Designing an antibody against selenium-dependent molybdenum hydroxylase 1

The target is bacterial selenium-dependent molybdenum hydroxylase 1, possibly a single domain of it: MIRFKLDGAPREYAGDPGGSLLRWLRDEAGVTGVKDGCSPQAACGCCTVEVGGKAVLSCVTSMSQVAGKDVATLESIPAPA

The starting antibody Fv, with its heavy chain (HC) and light chain (LC) each numbered sequentially: VH: EVQLLESGGGLVQPGGSLRLSCAASGLTISDYYMTWVRQAPGKGLEWVSGIGVFTLTIYYADSVKGRFTISRDNSKNTLYLQMNSLRAEDTAVYYCAKFDMFNDIYDYWGQGTLVTVSS VL: DIQMTQSPSSLSASVGDRVTITCRSSQGIYNNLAWYQQKPEKAPQSLIYAASNLKSGVPSRFSGSGSGTDFTLTISNLQPEDFATYYCQQQLSTPDTFGGGTKVEIK

The two are predicted to dock like this:
């Protein structure tokens, strides 16, 4: 059981620890702001999220890498001041 | 080619202040999680501070909280560390480092700048 | 904070030797572990990410293994350029703590 936060809300993941964060965000969490257009090569920033404050490409991020961390998507971030 | 170049180190008295700079070329600094890591003479590596990308989240080691401020100037493509209330134990080589968006590791480091805090 | 305990603190070895360096975390970190090499008066250089993956350009004589709390860096067929200090670092939670380092010295 992997426990983490998505945009401030607690989430649990019981699947394969090697599972794709991008796939989970799109398929299970309904996050539409992340795209898999650059998967698997990760050639663009369309799948960028922050995990524990660090910018990563969700298309190459495993679910085990989010354990205990805050995942922040671009959709949840207030417009810059 | 990616390069990180630290500057601003020097000799300073206890209680003094310095600002370190890390000028970047070959990358856009605002796209990455950036850090400062220090190494006291003859000692190991110590993580000091990091600054996030779009959450604007800033992190400090407990040993420097309230005294050091990390920031960046995107127009100059430069990371900063403002160090106030310096103590002898802050004497170290200070490195800036970039976290890799693809592989979970700090993949580019500067050459370091020496800060010496001594009477 | 997650503590990283690295052993040994130093070792002596000859060219051609196989050396093993261990790193233990105070709690489970899955595979969130990196290895760095540092030569005297130089910045650290990245070696291994996610416990076992070699960075591009790193010789295949370097290997990493482990998950959870116990991790190993192995250098087979030690070369003259491998005499350096090696650091592990956890990357599960801030602060991104380093191990104390292992100095590999020529015998």
């Amino acid at each position: 059981m992997i426990r983490f936060k998505l945009d401030g809300a607690p989430r649990e993941y019981a699947g394969d620890p090697g599972g794709s964060l991008l796939r989970w965000l799109r398929d299970e969490a309904g996050v539409t702001g992340v795209k898999d257009g650059c998967s698997p090569q990760a050639a663009c920033g369309c799948c960028t999220v922050e995990v524990g404050g660090k910018a990563v490409l969700s298309c190459v991020t495993s679910m085990s890498q989010v354990a205990g961390k805050d995942v922040a998507t671009l959709e949840s971030i207030p417009a810059p001041a | 080619e990616v390069q990180l170049l630290e500057s601003g180190g020097g000799l300073v008295q206890p209680g003094g202040s310095l600002r370190l700079s890390c000028a970047a070329s070959g990358l856009t600094i605002s796209d990455y999680y950036m850090t400062w890591v220090r190494q006291a003479p003859g000692k190991g590596l110590e993580w000091v501070s990091g600054i996030g990308v779009f959450t604007l989240t800033i992190y400090y080691a407990d040993s420097v909280k309230g005294r050091f401020t990390i920031s960046r100037d995107n127009s100059k493509n430069t990371l900063y560390l403002q160090m106030n209330s310096l103590r002898a134990e802050d004497t170290a080589v200070y490195y800036c480092a970039k976290f890799d968006m693809f592989n979970d590791i700090y993949d580019y480091w500067g050459q370091g700048t020496l800060v010496t805090v001594s009477s | 904070d997650i503590q990283m305990t690295q052993s040994p603190s130093s070792l002596s070895a000859s060219v051609g030797d196989r050396v093993t360096i261990t790193c233990r975390s105070s709690q489970g970190i899955y595979n969130n572990l990196a290895w760095y090499q540092q030569k005297p008066e130089k910045a650290p250089q990245s070696l291994i990410y996610a416990a076992s993956n070699l960075k591009s350009g790193v010789p295949s004589r370097f290997s990493g293994s482990g998950s959870g709390t116990d991790f190993t860096l192995t250098i087979s067929n030690l070369q003259p350029e491998d005499f350096a200090t090696y650091y592990c670092q956890q990357q599960l939670s801030t602060p991104d703590t380093f191990g104390g380092g292992t100095k590999v010295e020529i015998k």

All structures and binding effects here are predicted by computer, not measured in a lab.

1. HC Phe102, in CDR-H3, rests against the target's Leu57. What happens if HC F102V replaces the ring with a small, branched side chain? Prediction: The substitution is predicted to be helpful, and this design becomes the template, the best so far and the base for further changes. Val102 meets target Val60 instead, while HC Tyr59 loses its packing on target Gly53 and LC Gln91 its hydrogen bond to target Lys69. These contacts do not explain the gain.

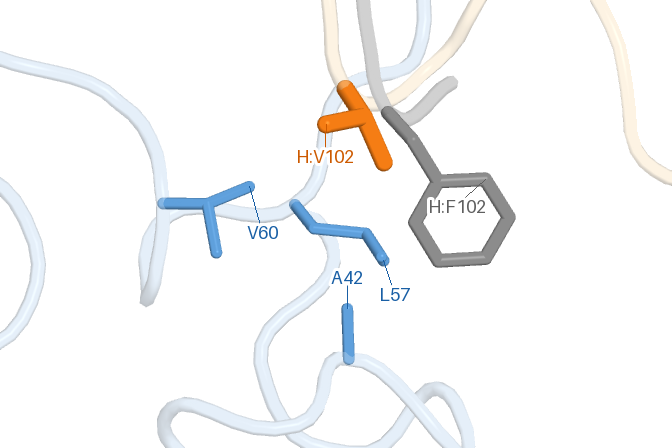
HC F102V near target Ala42, Leu57 and Val60, with the old side chain gray, the new one orange and target residues blue. Throughout, dashed lines are the polar contacts of just the one model drawn; only those that persist from model to model count as bonds in the text.

2. HC Met101 lies against target Thr48, Ala55, Val56 and Leu57, and shares a backbone hydrogen bond with Leu57. In CDR-L1, LC Asn32 hydrogen-bonds to target Lys69. How does HC M101H with LC N32L fare? Prediction: The pair is predicted to be very harmful, and the template stays. No reliable binding arrangement emerges. Histidine may suit the greasy patch less well than flexible methionine, and leucine's side chain cannot hydrogen-bond, so either could be responsible.

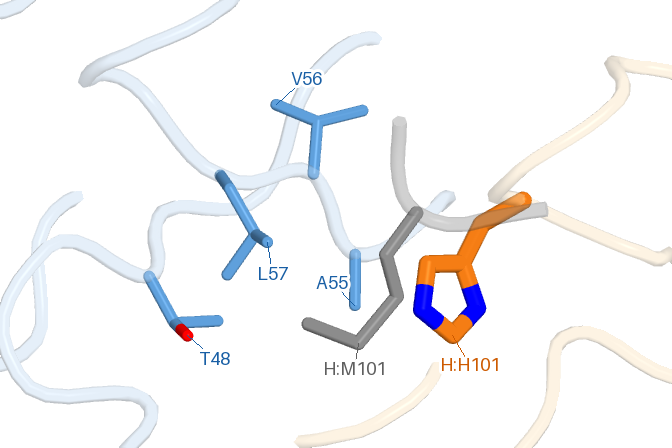
HC M101H with target Thr48, Ala55, Val56 and Leu57.

3. HC Asp104 hydrogen-bonds to target Gln65, and LC Leu92, in CDR-L3, sits against target Gly68 and Lys69. What do HC D104Q and LC L92F do together? Prediction: This design takes over as the template, since the changes are predicted to be helpful. Gln104 bonds to both Gln65 and Thr61 of the target and touches Val56, while Phe92 settles on Ala67. LC Asn31 and Asn32 also gain hydrogen bonds to target Ser64. Glutamine's longer reach and the broader ring may both contribute.

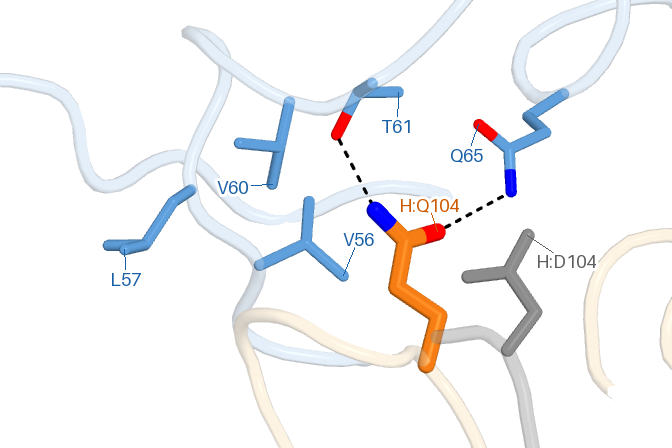
HC D104Q among target Val56, Leu57, Val60, Thr61 and Gln65.

4. HC Gly52, in CDR-H2, only grazes target Glu50 and Gly53. What if HC G52Q gives it a side chain? Prediction: The effect is predicted to be severely harmful, so Gly52 remains. Gln52 presses on target Glu50, but HC Val53 loses its backbone hydrogen bond to that residue, and HC Tyr33 comes off target Gly53. The loop probably needs glycine's small size or backbone freedom to sit this close.

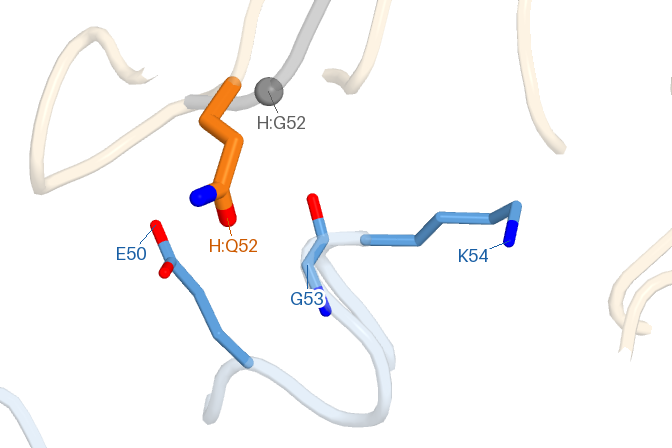
HC G52Q beside target Glu50, Gly53 and Lys54.

5. LC Tyr30 covers target Ile2, Ser64 and Ala67, and LC Phe92 also touches Ala67. What comes of exchanging both rings through LC Y30T and F92L? Prediction: The combination is predicted to be harmful and is dropped. Thr30 hardly reaches the target, Leu92 shifts to target Lys69, and LC Asn32 loses its bond to the target's Ser64 backbone. Thinner coverage around Ala67 is a plausible cause, though the two effects cannot be separated.

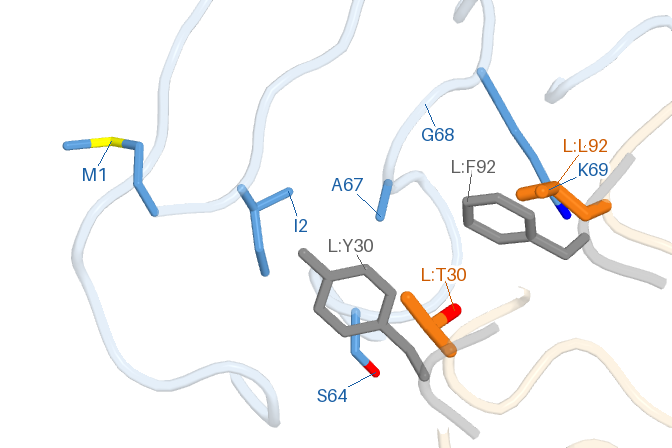
LC Y30T and F92L near target Ile2, Ser64, Ala67 and Lys69.

6. LC Asn32 hydrogen-bonds to target Lys69 and the backbone of Ser64. What is the effect of trimming it with LC N32A? Prediction: Alanine here is predicted to be harmful, and the template keeps asparagine. Both bonds vanish, as does the one from LC Asn31 to target Ser64, and a few new packing contacts elsewhere do not compensate. With only one residue changed, this suggests that the amide helps anchor CDR-L1.

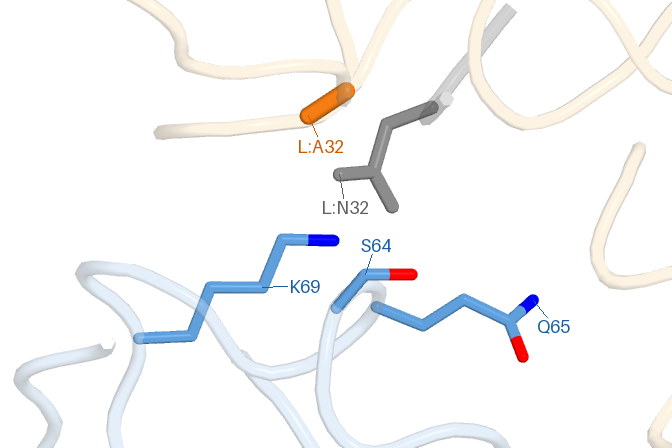
LC N32A with target Ser64, Gln65 and Lys69.

7. HC Gly52 skims target Glu50 and Gly53, while LC Asp96 forms a salt bridge with target Lys54. How do HC G52R and LC D96N play out? Prediction: Together they are predicted to be strongly harmful, and neither is kept. The complex cannot be modelled with confidence. Arginine might in principle pair with Glu50, but it probably crowds the loop as glutamine seems to. Asparagine also removes the charge facing Lys54.

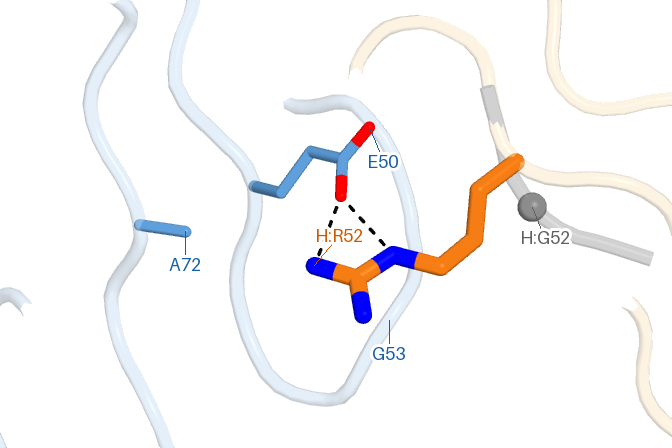
HC G52R near target Glu50, Gly53 and Ala72.

8. LC Asn31 hydrogen-bonds to target Ser64, and LC Asp96 pairs with target Lys54. What about LC N31D with D96E? Prediction: These substitutions are predicted to be helpful, giving a new template. Both interactions survive, and HC Val53 gains a backbone-to-backbone hydrogen bond with target Gly53. Aspartate may accept serine's hydrogen bond more strongly, or the longer glutamate may reach the lysine more comfortably, but the similar contacts leave the cause open.

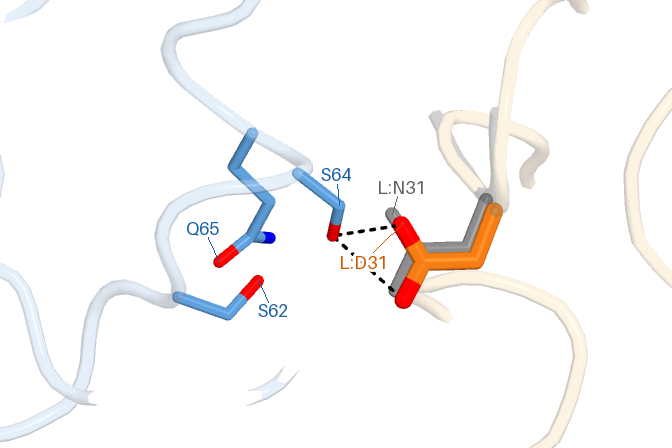
LC N31D beside target Ser62, Ser64 and Gln65.

9. HC Val102 touches target Leu57, and LC Tyr30 spans target Ile2, Ser64 and Ala67. Does HC V102M with LC Y30L make a difference? Prediction: The pair is predicted to be harmless, but with no real gain the template stands. Met102 reaches target Ala42, Leu30 keeps only Ser64, and HC Phe54 picks up Leu74. New hydrophobic contacts may offset the lost ones.

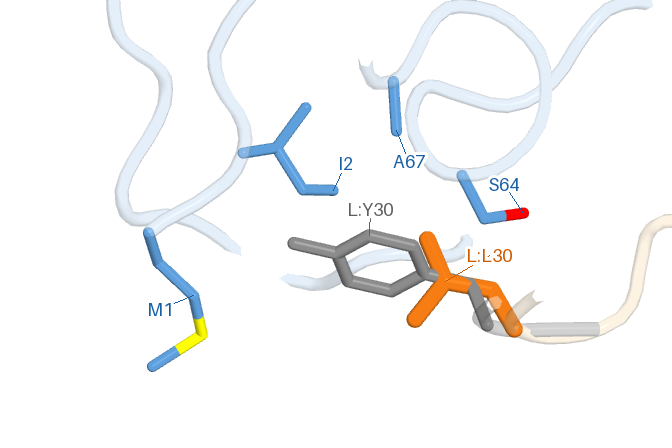
LC Y30L near target Met1, Ile2, Ser64 and Ala67.

10. In CDR-H3, HC Phe99 leans on target Lys54, while HC Gln104 touches target Val56 and bonds to Thr61 and Gln65. What follows from HC F99D and Q104Y? Prediction: A very harmful effect is predicted, and the design is set aside. It has no dependable placement on the target. Aspartate complements lysine's charge but cannot cover its hydrocarbon stem as a ring does, and tyrosine may be too bulky at 104. Either could upset the loop.

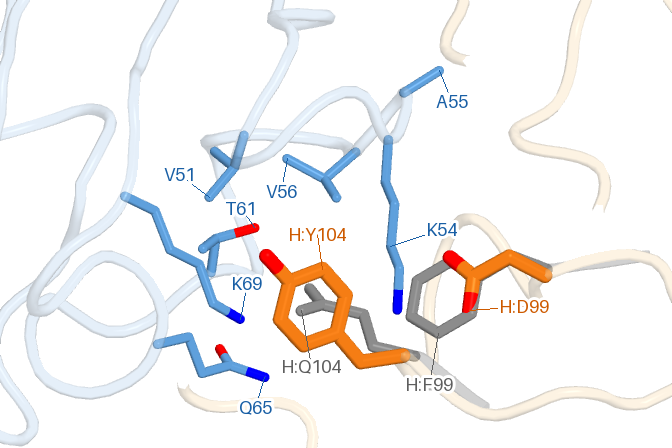
HC Q104Y and F99D with target Lys54, Val56, Thr61 and Gln65.

11. HC Phe54, in CDR-H2, nestles against target Thr48, Glu50 and Ile77, its backbone bonded to Glu50. LC Phe92 rests on target Ala67. How does the interface respond to HC F54I and LC F92N? Prediction: The changes are predicted to be harmful, so both phenylalanines stay. Ile54 remains well surrounded, trading target Thr48 for Val49 and Leu74. Asn92 makes only faint contact, and LC Asn32 loses its bond to target Lys69. The light chain's losses look the likelier cause, though neither change is tested alone.

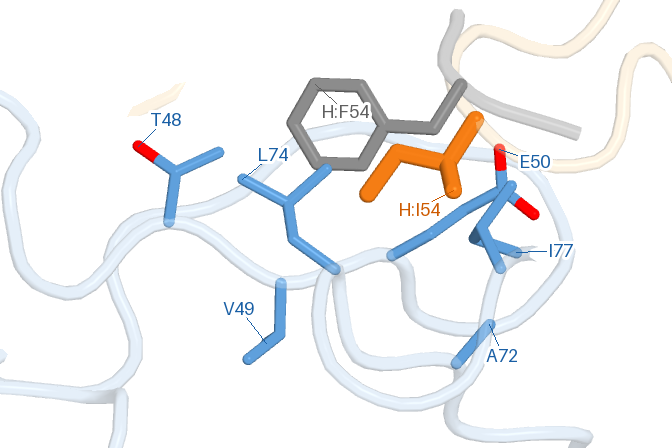
HC F54I among target Thr48, Val49, Glu50, Leu74 and Ile77.

12. HC Tyr33, in CDR-H1, lies over target Gly53 and Lys54. HC Tyr106, in CDR-H3, just brushes Lys54, and LC Asp31 bonds to target Ser64. What is the result of HC Y33F, HC Y106R and LC D31S? Prediction: The trio is predicted to be highly harmful and goes no further. No trustworthy complex is obtained. Arginine puts a positive charge near Lys54, which could repel it, but the lost hydroxyl at 33 or carboxylate at 31 may matter too.

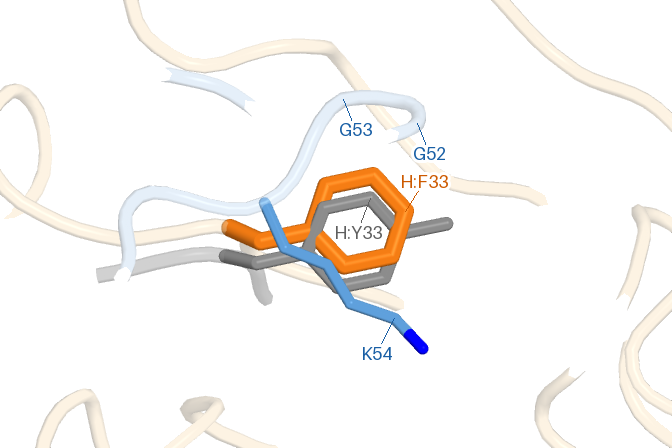
HC Y33F with target Gly52, Gly53 and Lys54.

13. HC Tyr106 has only a glancing contact with target Lys54, and LC Phe92 sits on target Ala67. What do HC Y106N and LC F92Y change? Prediction: They are predicted to be harmless, leaving the template in place. Asn106 has no lasting contact with the target, while Tyr92 holds on to Ala67. Position 106 apparently can do without its ring, and 92 has room for a hydroxyl.

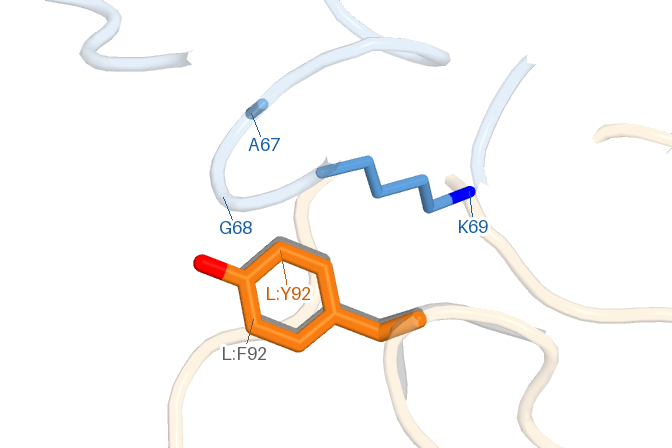
LC F92Y beside target Ala67, Gly68 and Lys69.

14. HC Phe54 contacts target Thr48, Glu50 and Ile77, and HC Val102 contacts target Leu57. Where do HC F54Y and V102R lead? Prediction: With little net change, the pair is predicted to be harmless and is not adopted. Tyr54 keeps the ring's contacts and adds target Leu74. Arg102 still touches target Leu57 and bonds to the backbone of Gln41, though HC Val53 loses its bond to Gly53. Position 102 seems open enough for a long, charged residue.

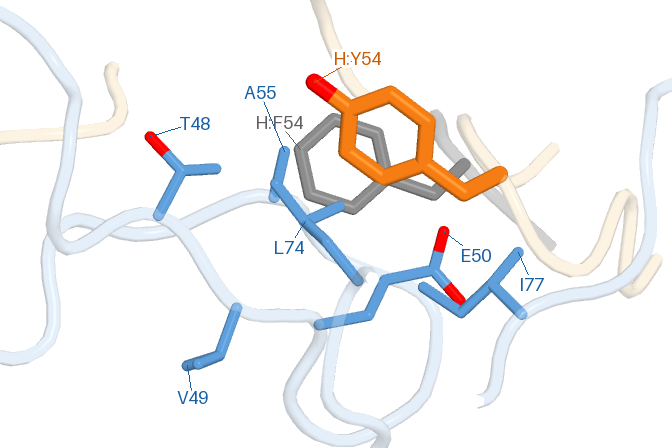
HC F54Y among target Thr48, Glu50, Leu74 and Ile77.

15. The ring of HC Phe54 meets target Thr48, Glu50 and Ile77, and that of LC Phe92 meets target Ala67. What if HC F54Q and LC F92L replace them? Prediction: This design is predicted to be harmful to binding, and the template holds. Gln54 keeps its backbone bond to Glu50 but packs only on Ile77, and Leu92 scarcely touches the target. Hydrogen bonds from HC Val53 to target Glu50 and from LC Asn32 to target Lys69 disappear. The rings may help position these neighbours.

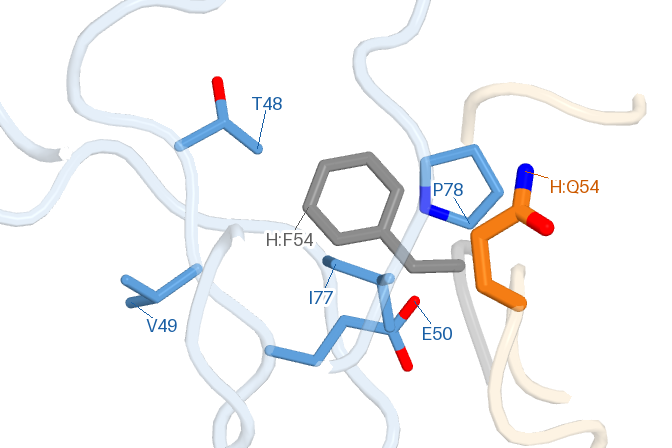
HC F54Q near target Thr48, Val49, Glu50 and Ile77.

16. HC Thr55, in CDR-H2, hydrogen-bonds to target Glu50 through both backbone and side chain. HC Tyr106 grazes target Lys54, and LC Phe92 touches target Ala67. How do HC T55E, HC Y106Q and LC F92Y fare? Prediction: The set is predicted to be harmful and is discarded. Neither Glu55 nor Gln106 keeps steady contact, while Tyr92 stays on Ala67. Design 13 tolerates similar changes at 106 and 92, so suspicion falls on Glu55, which replaces a hydrogen-bond donor with a charge that Glu50 would repel.

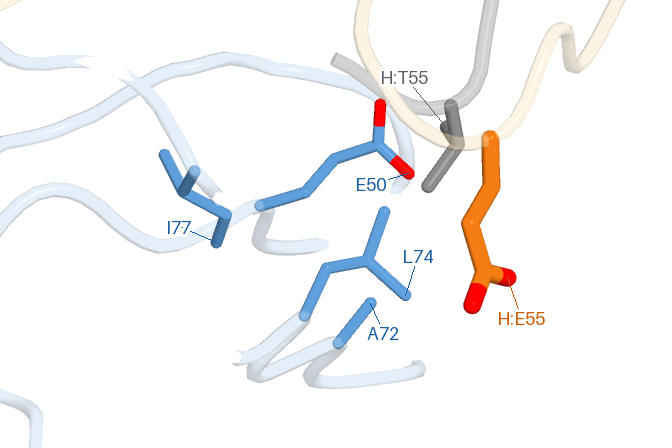
HC T55E with target Glu50, Ala72, Leu74 and Ile77.

17. HC Gln104 touches target Val56 and bonds to Thr61 and Gln65. LC Tyr30 covers target Ile2, Ser64 and Ala67, and LC Asn32 bonds to target Lys69 and the Ser64 backbone. What happens with HC Q104P, LC Y30W and LC N32Q? Prediction: The three together are predicted to be helpful and enter the template. Trp30 spreads over target Met1, Ile2, Pro17 and Ala67. Gln32 keeps both bonds and adds others to the backbones of target Gln65 and Ala67, and LC Asp31 gains one to Gln65. Pro104 simply rests on Gln65. The richer CDR-L1 contacts plausibly outweigh the bonds lost at 104, though no single substitution can be credited.

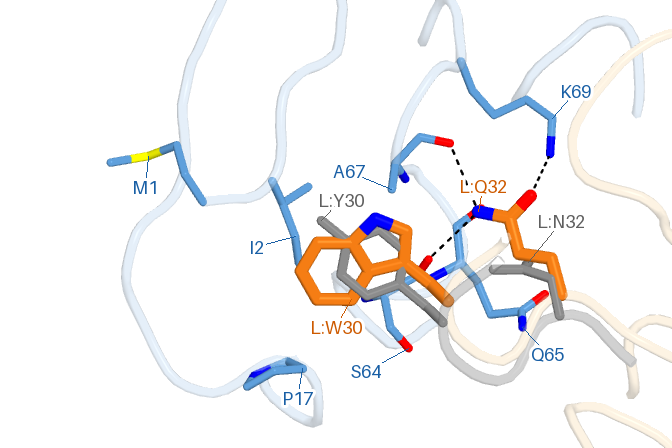
LC Y30W and N32Q with target Met1, Ile2, Pro17, Ser64, Gln65, Ala67 and Lys69.

18. HC Gly52 lightly touches target Glu50 and Gly53, HC Tyr59 in the same loop bonds to the backbone of target Gly52, and HC Val102 packs against target Leu57 and Val60. What do HC G52E, Y59L and V102A bring? Prediction: They are predicted to be very harmful, so the template is unchanged. Glu52 places a negative charge beside target Glu50, and HC Thr55 loses its side-chain bond there. Leu59 falls out of contact, and Ala102 nearly does. Crowding and repulsion at 52 probably add to those losses.

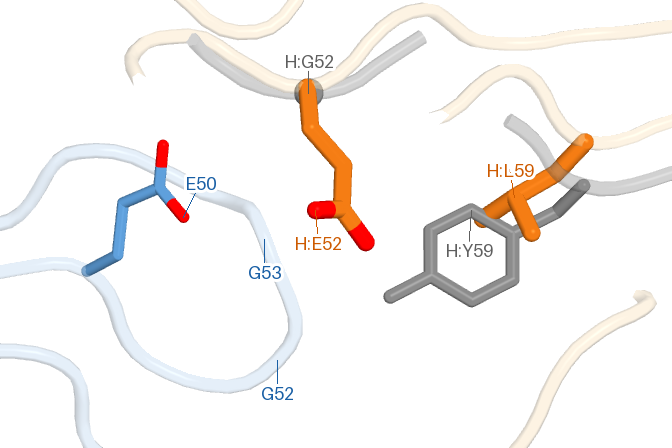
HC G52E and Y59L near target Glu50, Gly52 and Gly53.

Design 17 is the best overall, with a confidently modelled interface and far better predicted binding than the start. It carries HC F102V and D104P with LC Y30W, N31D, N32Q, L92F and D96E.

Its sequence is: VH: EVQLLESGGGLVQPGGSLRLSCAASGLTISDYYMTWVRQAPGKGLEWVSGIGVFTLTIYYADSVKGRFTISRDNSKNTLYLQMNSLRAEDTAVYYCAKFDMVNPIYDYWGQGTLVTVSS VL: DIQMTQSPSSLSASVGDRVTITCRSSQGIWDQLAWYQQKPEKAPQSLIYAASNLKSGVPSRFSGSGSGTDFTLTISNLQPEDFATYYCQQQFSTPETFGGGTKVEIK

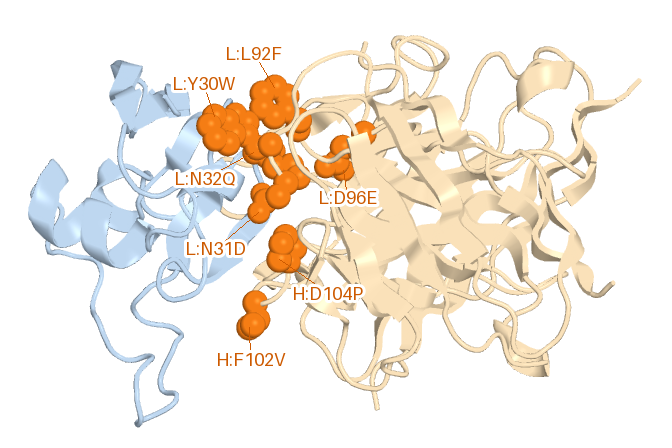
The final complex, with the target pale blue, the antibody pale orange and side chains that differ from the start as orange spheres.

So what does this target want? Around its Glu50, the predictions favor a close-fitting CDR-H2: glycine at HC 52, backbone hydrogen bonds from HC 53 to 55, threonine's hydroxyl at 55, and an aromatic ring at 54 reaching toward target Ile77. Target Lys54 is best met by an acid at LC 96, with HC Tyr33 and Phe99 alongside. Hydrophobic HC Met101 suits the target strand from Ala55 to Leu57, while HC 102 is more permissive and HC 104 works as glutamine or proline in the combinations tried.

On the light chain, the predictions favor a broad ring at 30, near the target's N-terminus, and another at 92, over target Ala67. Aspartate at 31 and an amide at 32 supply hydrogen bonds to the target's stretch from Ser64 to Lys69.

They argue against enlarging HC Gly52 or stripping the amide from LC 32. On the evidence of combined substitutions only, they also discourage negative charge near target Glu50, positive charge near target Lys54, and losing the ring at LC 92.